Engineer: The target is a phosphoesterase, with this sequence: MRLMIASDIHGSAFYCRQMLNAYEREKADRLLLLGDILYHGPRNDLPREYAPKEVIGMLNSGRENLLCVRGNCDTEVDQMVLKFPIMAEYCLLNLDGQTIFAAHGHNMNPDHLPMLKKGDILLNGHTHIPACEEREEYIYMNPGSVSIPKENSAHSYMIYDEHLFEWKDMNGEVYNTWKTNTHC

The starting design is a 64-residue minibinder: MRLERRRERRIIRDPFDDDDDGEIIREAEGVKDLETNEVEITIHREWRHRGKLIKETIRERLKL

Here is the predicted structure of the unmutated complex.
Amino acid sequence: MRLMIASDIHGSAFYCRQMLNAYEREKADRLLLLGDILYHGPRNDLPREYAPKEVIGMLNSGRENLLCVRGNCDTEVDQMVLKFPIMAEYCLLNLDGQTIFAAHGHNMNPDHLPMLKKGDILLNGHTHIPACEEREEYIYMNPGSVSIPKENSAHSYMIYDEHLFEWKDMNGEVYNTWKTNTHC
Amino acid sequence: MRLERRRERRIIRDPFDDDDDGEIIREAEGVKDLETNEVEITIHREWRHRGKLIKETIRERLKL
């Protein structure tokens, strides 16, 4: 399975559109959203072309390809208008023998770990900073923010395919990679 | 008239804020007219920025 991973759209119609164009260009089978879809945090500047209504329309139009976990800005009210499930607190993926624990990161994160086995990936958004860190007991990964990158990072997404994780900017240029263990 | 209501209050922390500015309180209400599929969303937010209390109300109306 070729999986695209993105996070923290925060209502930007501009970057949501770029993300969805990237999804089509990448020919991914599914898009995993790590939360914070429609509304921005009030201490951040508004992202370019902040328009939650347009984001709703774009995501609902392609809803069949979406997997999603709940972010700290997502509410039951957002679920009333998004026509795909957004309220899961986490999801577990097994991709070619690699276990991935995906959560937004506001509750389950490096300071409050879920139950992970050595070699498992903790996949978070929330920080708006791309990351790939091999830690002693697990691997920490973050796609960064599609819309509001921090610490001069790229507007960014990840692709997983065939034991390879790639971090890409919105032009599709790879700027980081990580290979899984190919041993079963 | 048939209405569906949802309401949720959240306490939100920005991972890059200094701890002293405190938390963001967000309270959202959605009212959906089940006959027309129109939804009215009201969001109240309250936070402190450099000691000042800021309150904000956002209202949206859309048809599904």

Where does it sit?

Analyst: Its strands cover target loops around Y39 to R43 and R70 to T75, and helical residues including P52, K53, I56, V77, M80 and V81. All structures and outcomes here are computed predictions, untested by experiment.

Engineer: What does D to A at position 17 do? This binder loop residue forms a salt bridge with target R43.

Analyst: It is predicted to be tolerated, with no gain, so the starting design stays. A17 has no lasting target contact, suggesting that the salt bridge contributes little.

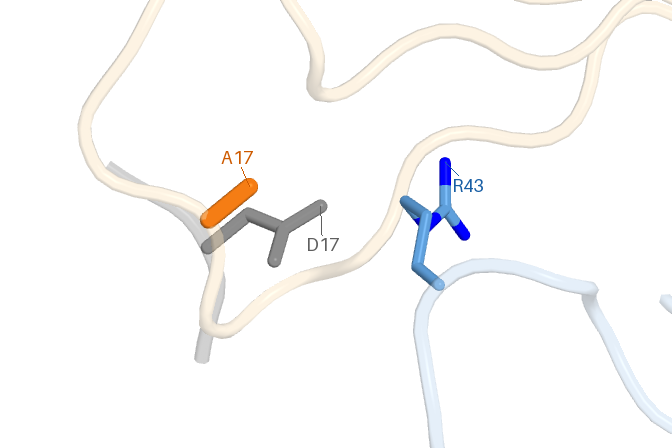
D to A at binder position 17 near target R43, with the old side chain gray, the new one orange and the target blue. In every panel, a dashed line is a polar contact in that particular model; the description keeps to bonds found in a majority of the models.

Engineer: And E to D at position 4, where the first strand grazes target M80?

Analyst: The design comes out level in the prediction and is not kept. The shorter acid is just as peripheral, which probably explains the tie.

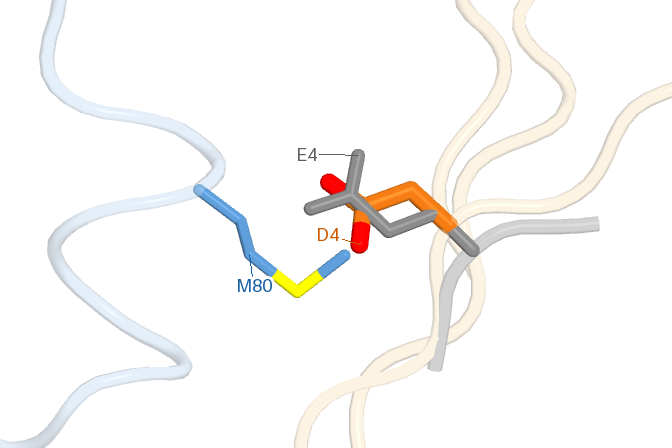
E to D at binder position 4, with target M80.

Engineer: Next come E to D at position 8, E to D at position 23 and E to I at position 29. Binder E8 pairs with target R70, rests against T75 and hydrogen-bonds to the E76 backbone. The other two only brush target R43 and V77, respectively.

Analyst: The combination is predicted to be severely damaging and is dropped. The binder cannot be placed reliably, so new contacts are unknown. A shorter acid at position 8 may fail to reach target R70, but that mutation is not isolated.

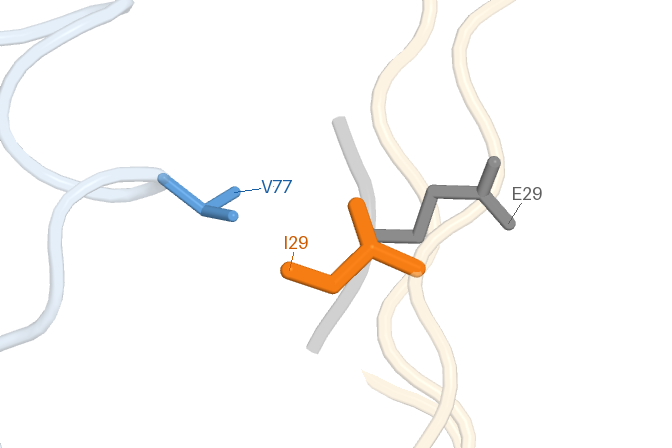
E to I at binder position 29, overlaid on the earlier pose, with target V77.

Engineer: What about R to W at position 45? On the third strand, this arginine hydrogen-bonds to the target's H40 backbone and lies against P42.

Analyst: It ties with the starting design in silico and is set aside. The tryptophan rests on target G41 and P42, perhaps compensating for the lost hydrogen bond. Binder R48 also loses its backbone bond to target R43.

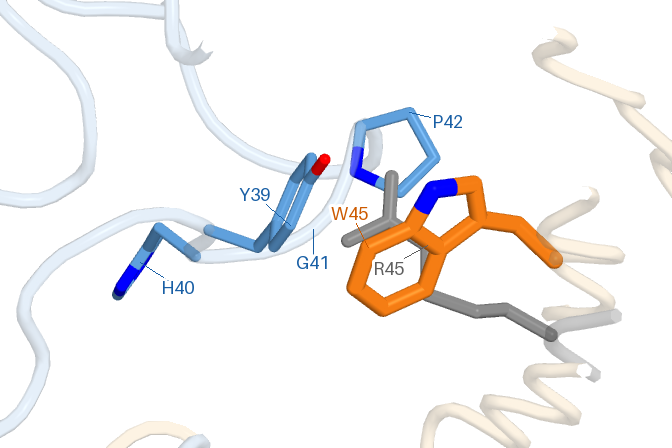
R to W at binder position 45, with target Y39, H40, G41 and P42.

Engineer: Now take R to Q at position 10, E to D at position 40 and L to V at position 62. Binder R10 sits near the similarly charged target R70, E40 has no persistent contact, and L62 touches target I56 and V81.

Analyst: This is a better predicted binder and becomes the best design so far. Q10, on the first strand, hydrogen-bonds to the target backbone at N72 and D74, while D40 stays uninvolved. V62 keeps the leucine's partners and adds target K53. Binder V39 gains target M80, and binder E60 loses its salt bridge to K53. Relief of charge repulsion is a plausible reason, though no single mutation can take the credit.

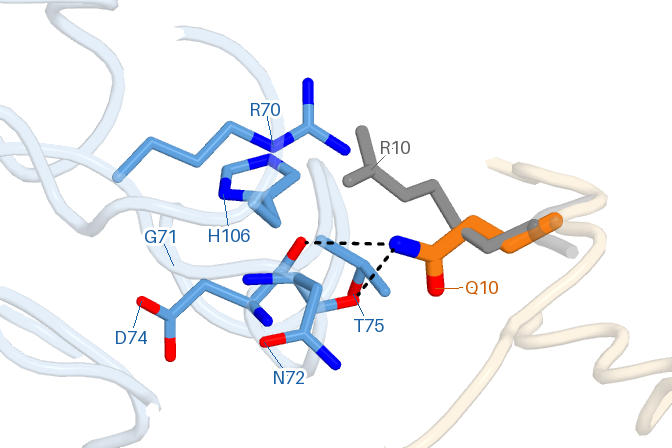
R to Q at binder position 10, with target R70, N72, D74 and neighbors.

Engineer: From there, what does I to F at position 24 do? This second-strand isoleucine lies against target P42 and R43.

Analyst: It is predicted to be tolerated, without displacing the best design so far. The ring keeps target P42 but loses R43. Small gains and losses elsewhere may cancel out.

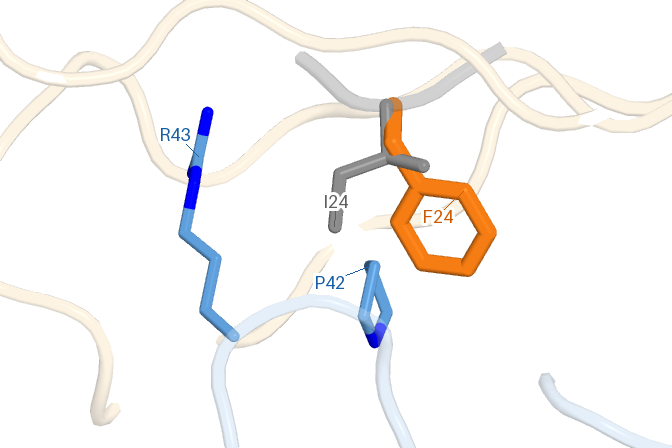
I to F at binder position 24, with target P42 and R43.

Engineer: And I to L at position 24, starting from the same contacts?

Analyst: The calculation rates it about equal, so isoleucine stays. Leucine also keeps only target P42, suggesting that this spot accepts several hydrophobic shapes.

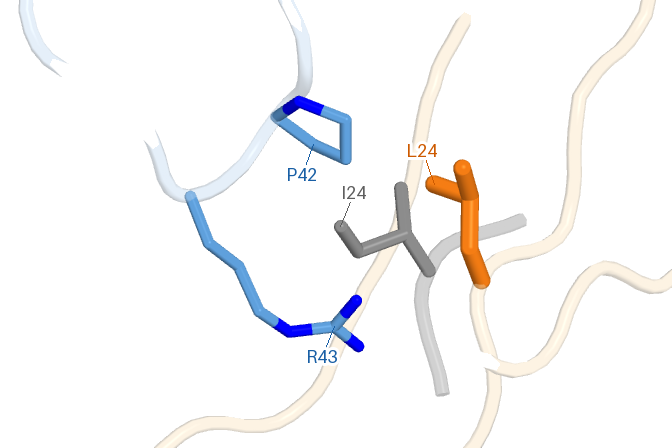
I to L at binder position 24, with target P42 and R43.

Engineer: What about E to L at position 60? This fourth-strand glutamate now only skims target Y39 and K53.

Analyst: The design comes out far ahead in the prediction and is carried forward. Leucine settles against target Y39, P52 and K53. The two rings and the lysine's hydrocarbon stem probably suit a nonpolar partner better than an unpaired acid. The gain comes despite binder R6 losing its salt bridge to target E76.

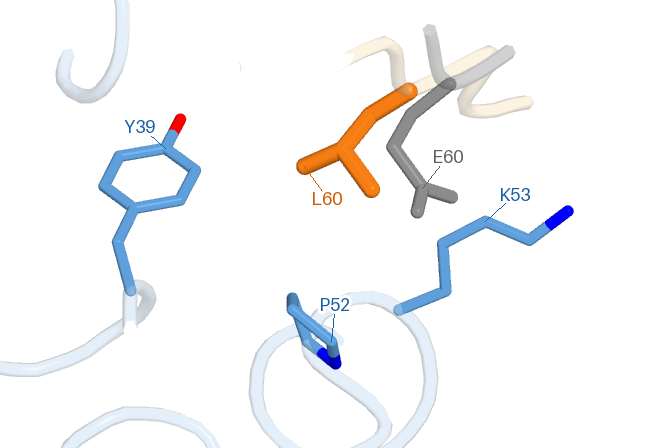
E to L at binder position 60, with target Y39, P52 and K53.

Engineer: Next is R to K at position 26, on the second strand. The arginine hydrogen-bonds to the target backbone at N72, C73 and D74, touches T75 and lies near R70.

Analyst: It performs about the same in silico and is not adopted. Lysine loses the bond to target C73 but otherwise behaves similarly, likely because it is still a long, positive side chain beside R70.

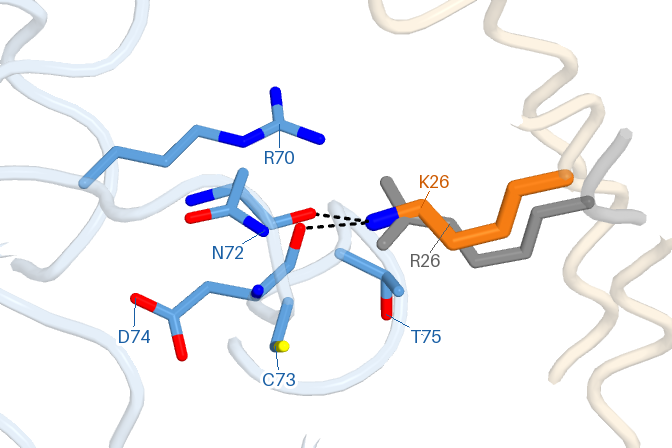
R to K at binder position 26, with target R70 and N72 to T75.

Engineer: And G to P at position 30, where the second strand lightly meets target V77 and M80?

Analyst: It is strongly disfavored by the calculation, so glycine stays. No dependable bound arrangement emerges. Proline restricts the backbone and lacks an amide hydrogen, so it may disrupt the strand.

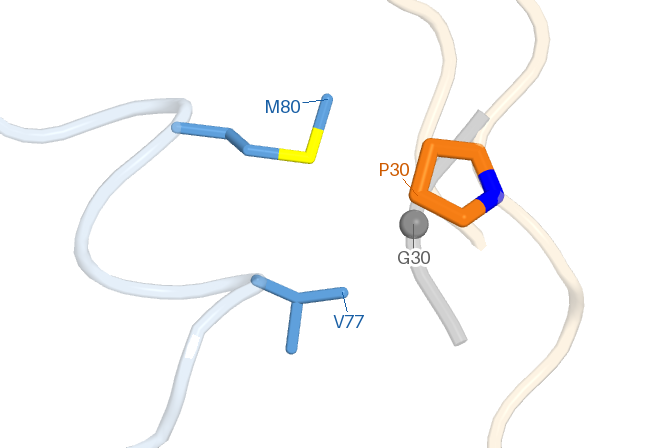
G to P at binder position 30, overlaid on the earlier pose, with target V77 and M80.

Engineer: Consider D to T at position 20, I to L at position 43 and L to S at position 60. Binder D20 grazes target R43, I43 touches target Y39, and L60 meets target Y39, P52 and K53.

Analyst: This is a far poorer predicted binder and is discarded. T20 makes no stable contact, L43 still touches target Y39, and S60 merely brushes target K53. Losing the nonpolar packing at position 60 is the likeliest cause, given its earlier benefit, although the other mutations may contribute.

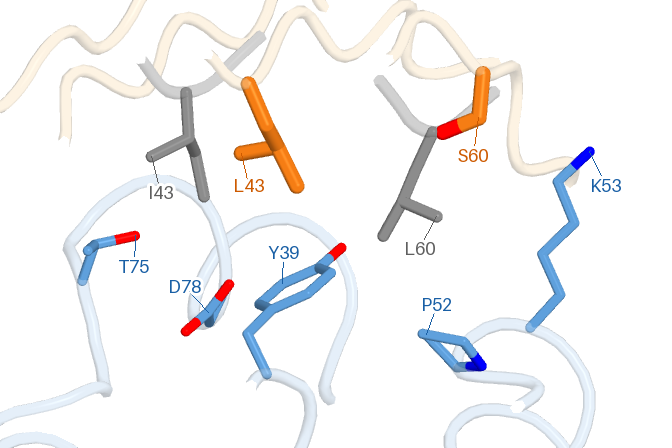
L to S at binder position 60 and I to L at position 43, with target Y39, P52, K53, T75 and D78.

Engineer: What about R to Q at position 26? The arginine still bonds to the target's N72 to D74 backbone, beside R70 and T75.

Analyst: This mutation is predicted to be advantageous and joins the best design so far. Glutamine keeps only the bond to target C73, while binder Q10 regains the target's N72 and D74 backbone. Since lysine brings no gain, removing positive charge near target R70 probably matters more than the lost bonds.

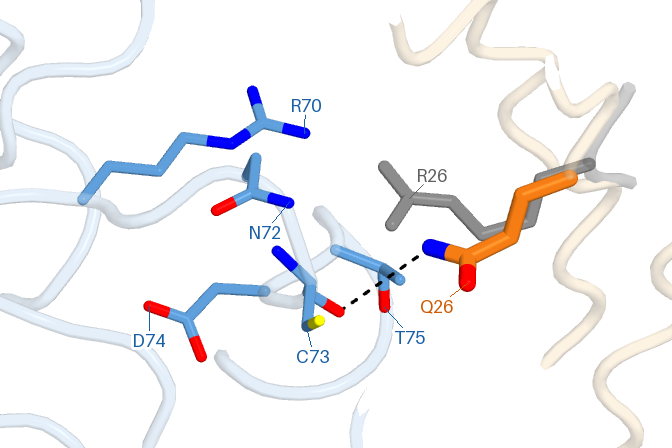
R to Q at binder position 26, with target R70 and N72 to T75.

Engineer: And R to V at position 7, a first-strand residue at the fringe of target E76 and V77?

Analyst: It is predicted to be tolerated but is not retained. Valine stays equally marginal, so this side chain seems to matter little to the interface.

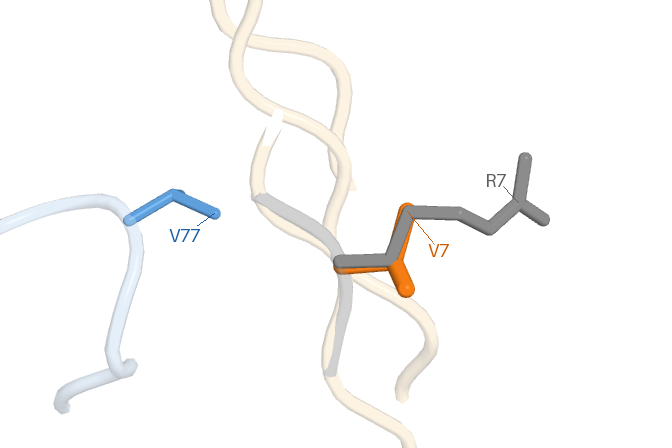
R to V at binder position 7, with target V77.

Engineer: Now take Q to E at position 26, K to Y at position 32 and R to E at position 45. Binder Q26 bonds to target C73, K32 skims target M80, and R45 engages the target's H40 backbone and P42.

Analyst: The design underperforms in silico and is dropped. E26 only grazes target T75, Y32 remains peripheral, and E45 keeps target P42 but loses H40. Charged glutamate cannot donate hydrogen bonds to backbone carbonyls, which may explain the decline, though the mutations' effects cannot be separated.

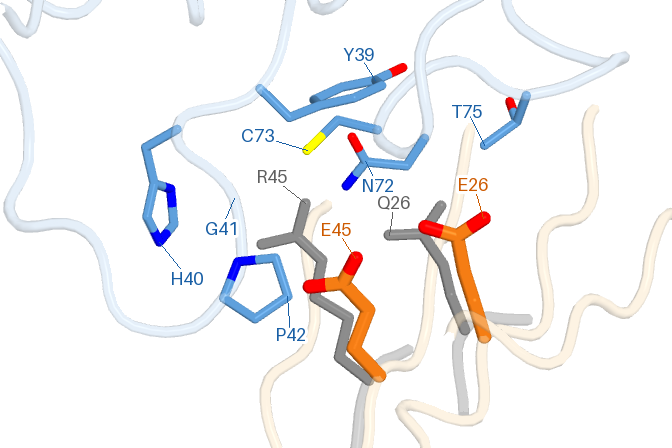
R to E at binder position 45 and Q to E at position 26, with target Y39 to P42, N72, C73 and T75.

Engineer: What about V to D at position 39, L to M at position 60 and L to V at position 64? Binder V39 rests on target M80 and V81, L60 on target P52, and L64 on target V81 and K83.

Analyst: The design comes out far behind in the prediction and is not kept. Its placement is too uncertain to read contacts from. An acid facing the nonpolar target M80 and V81 is a reasonable suspect, but any of these mutations could contribute.

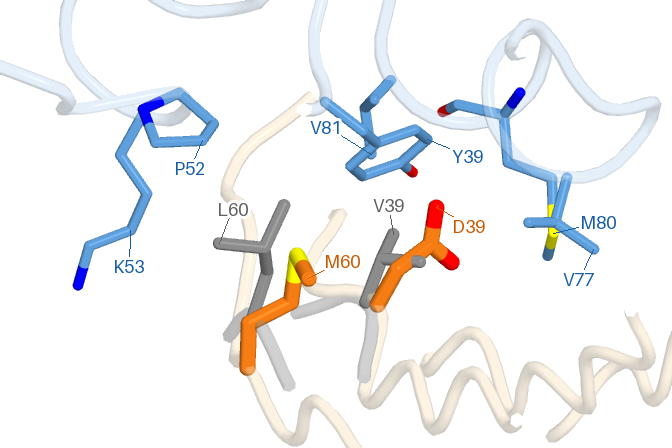
L to M at binder position 60 and V to D at position 39, overlaid on the earlier pose, with target Y39, P52, K53, V77, M80 and V81.

Engineer: Which design is best overall?

Analyst: The one carrying Q10, Q26, D40, L60 and V62. It is a far better predicted binder than the start, with a confidently modelled interface: MRLERRRERQIIRDPFDDDDDGEIIQEAEGVKDLETNEVDITIHREWRHRGKLIKETIRLRVKL

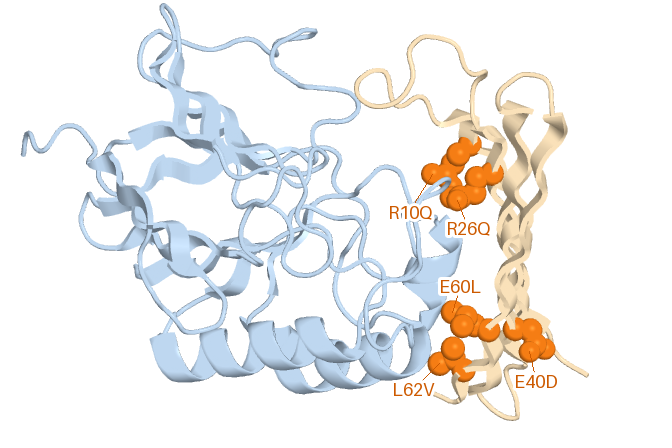
The final complex, with the target pale blue, the binder pale orange and side chains that differ from the start as orange spheres.

Engineer: So what does this target want from a binder?

Analyst: The predictions most clearly favor leucine at binder position 60, by target P52, and neutral glutamine at position 26, by the target's R70 loop. Glutamine at position 10 fits the same pattern, though it is never tested alone. Nonpolar binder residues V39, I41, V62 and L64 surround target V81, I43 and I58 cover target Y39, and E8 pairs with target R70. Position 24 accepts several hydrophobic side chains, and position 45 takes arginine or tryptophan.

The predictions argue against positive charge beside target R70 and proline at binder position 30. Less certainly, because the evidence comes from combined mutations, they disfavor a shorter acid at position 8, serine at 60, and acids at 26, 39 or 45.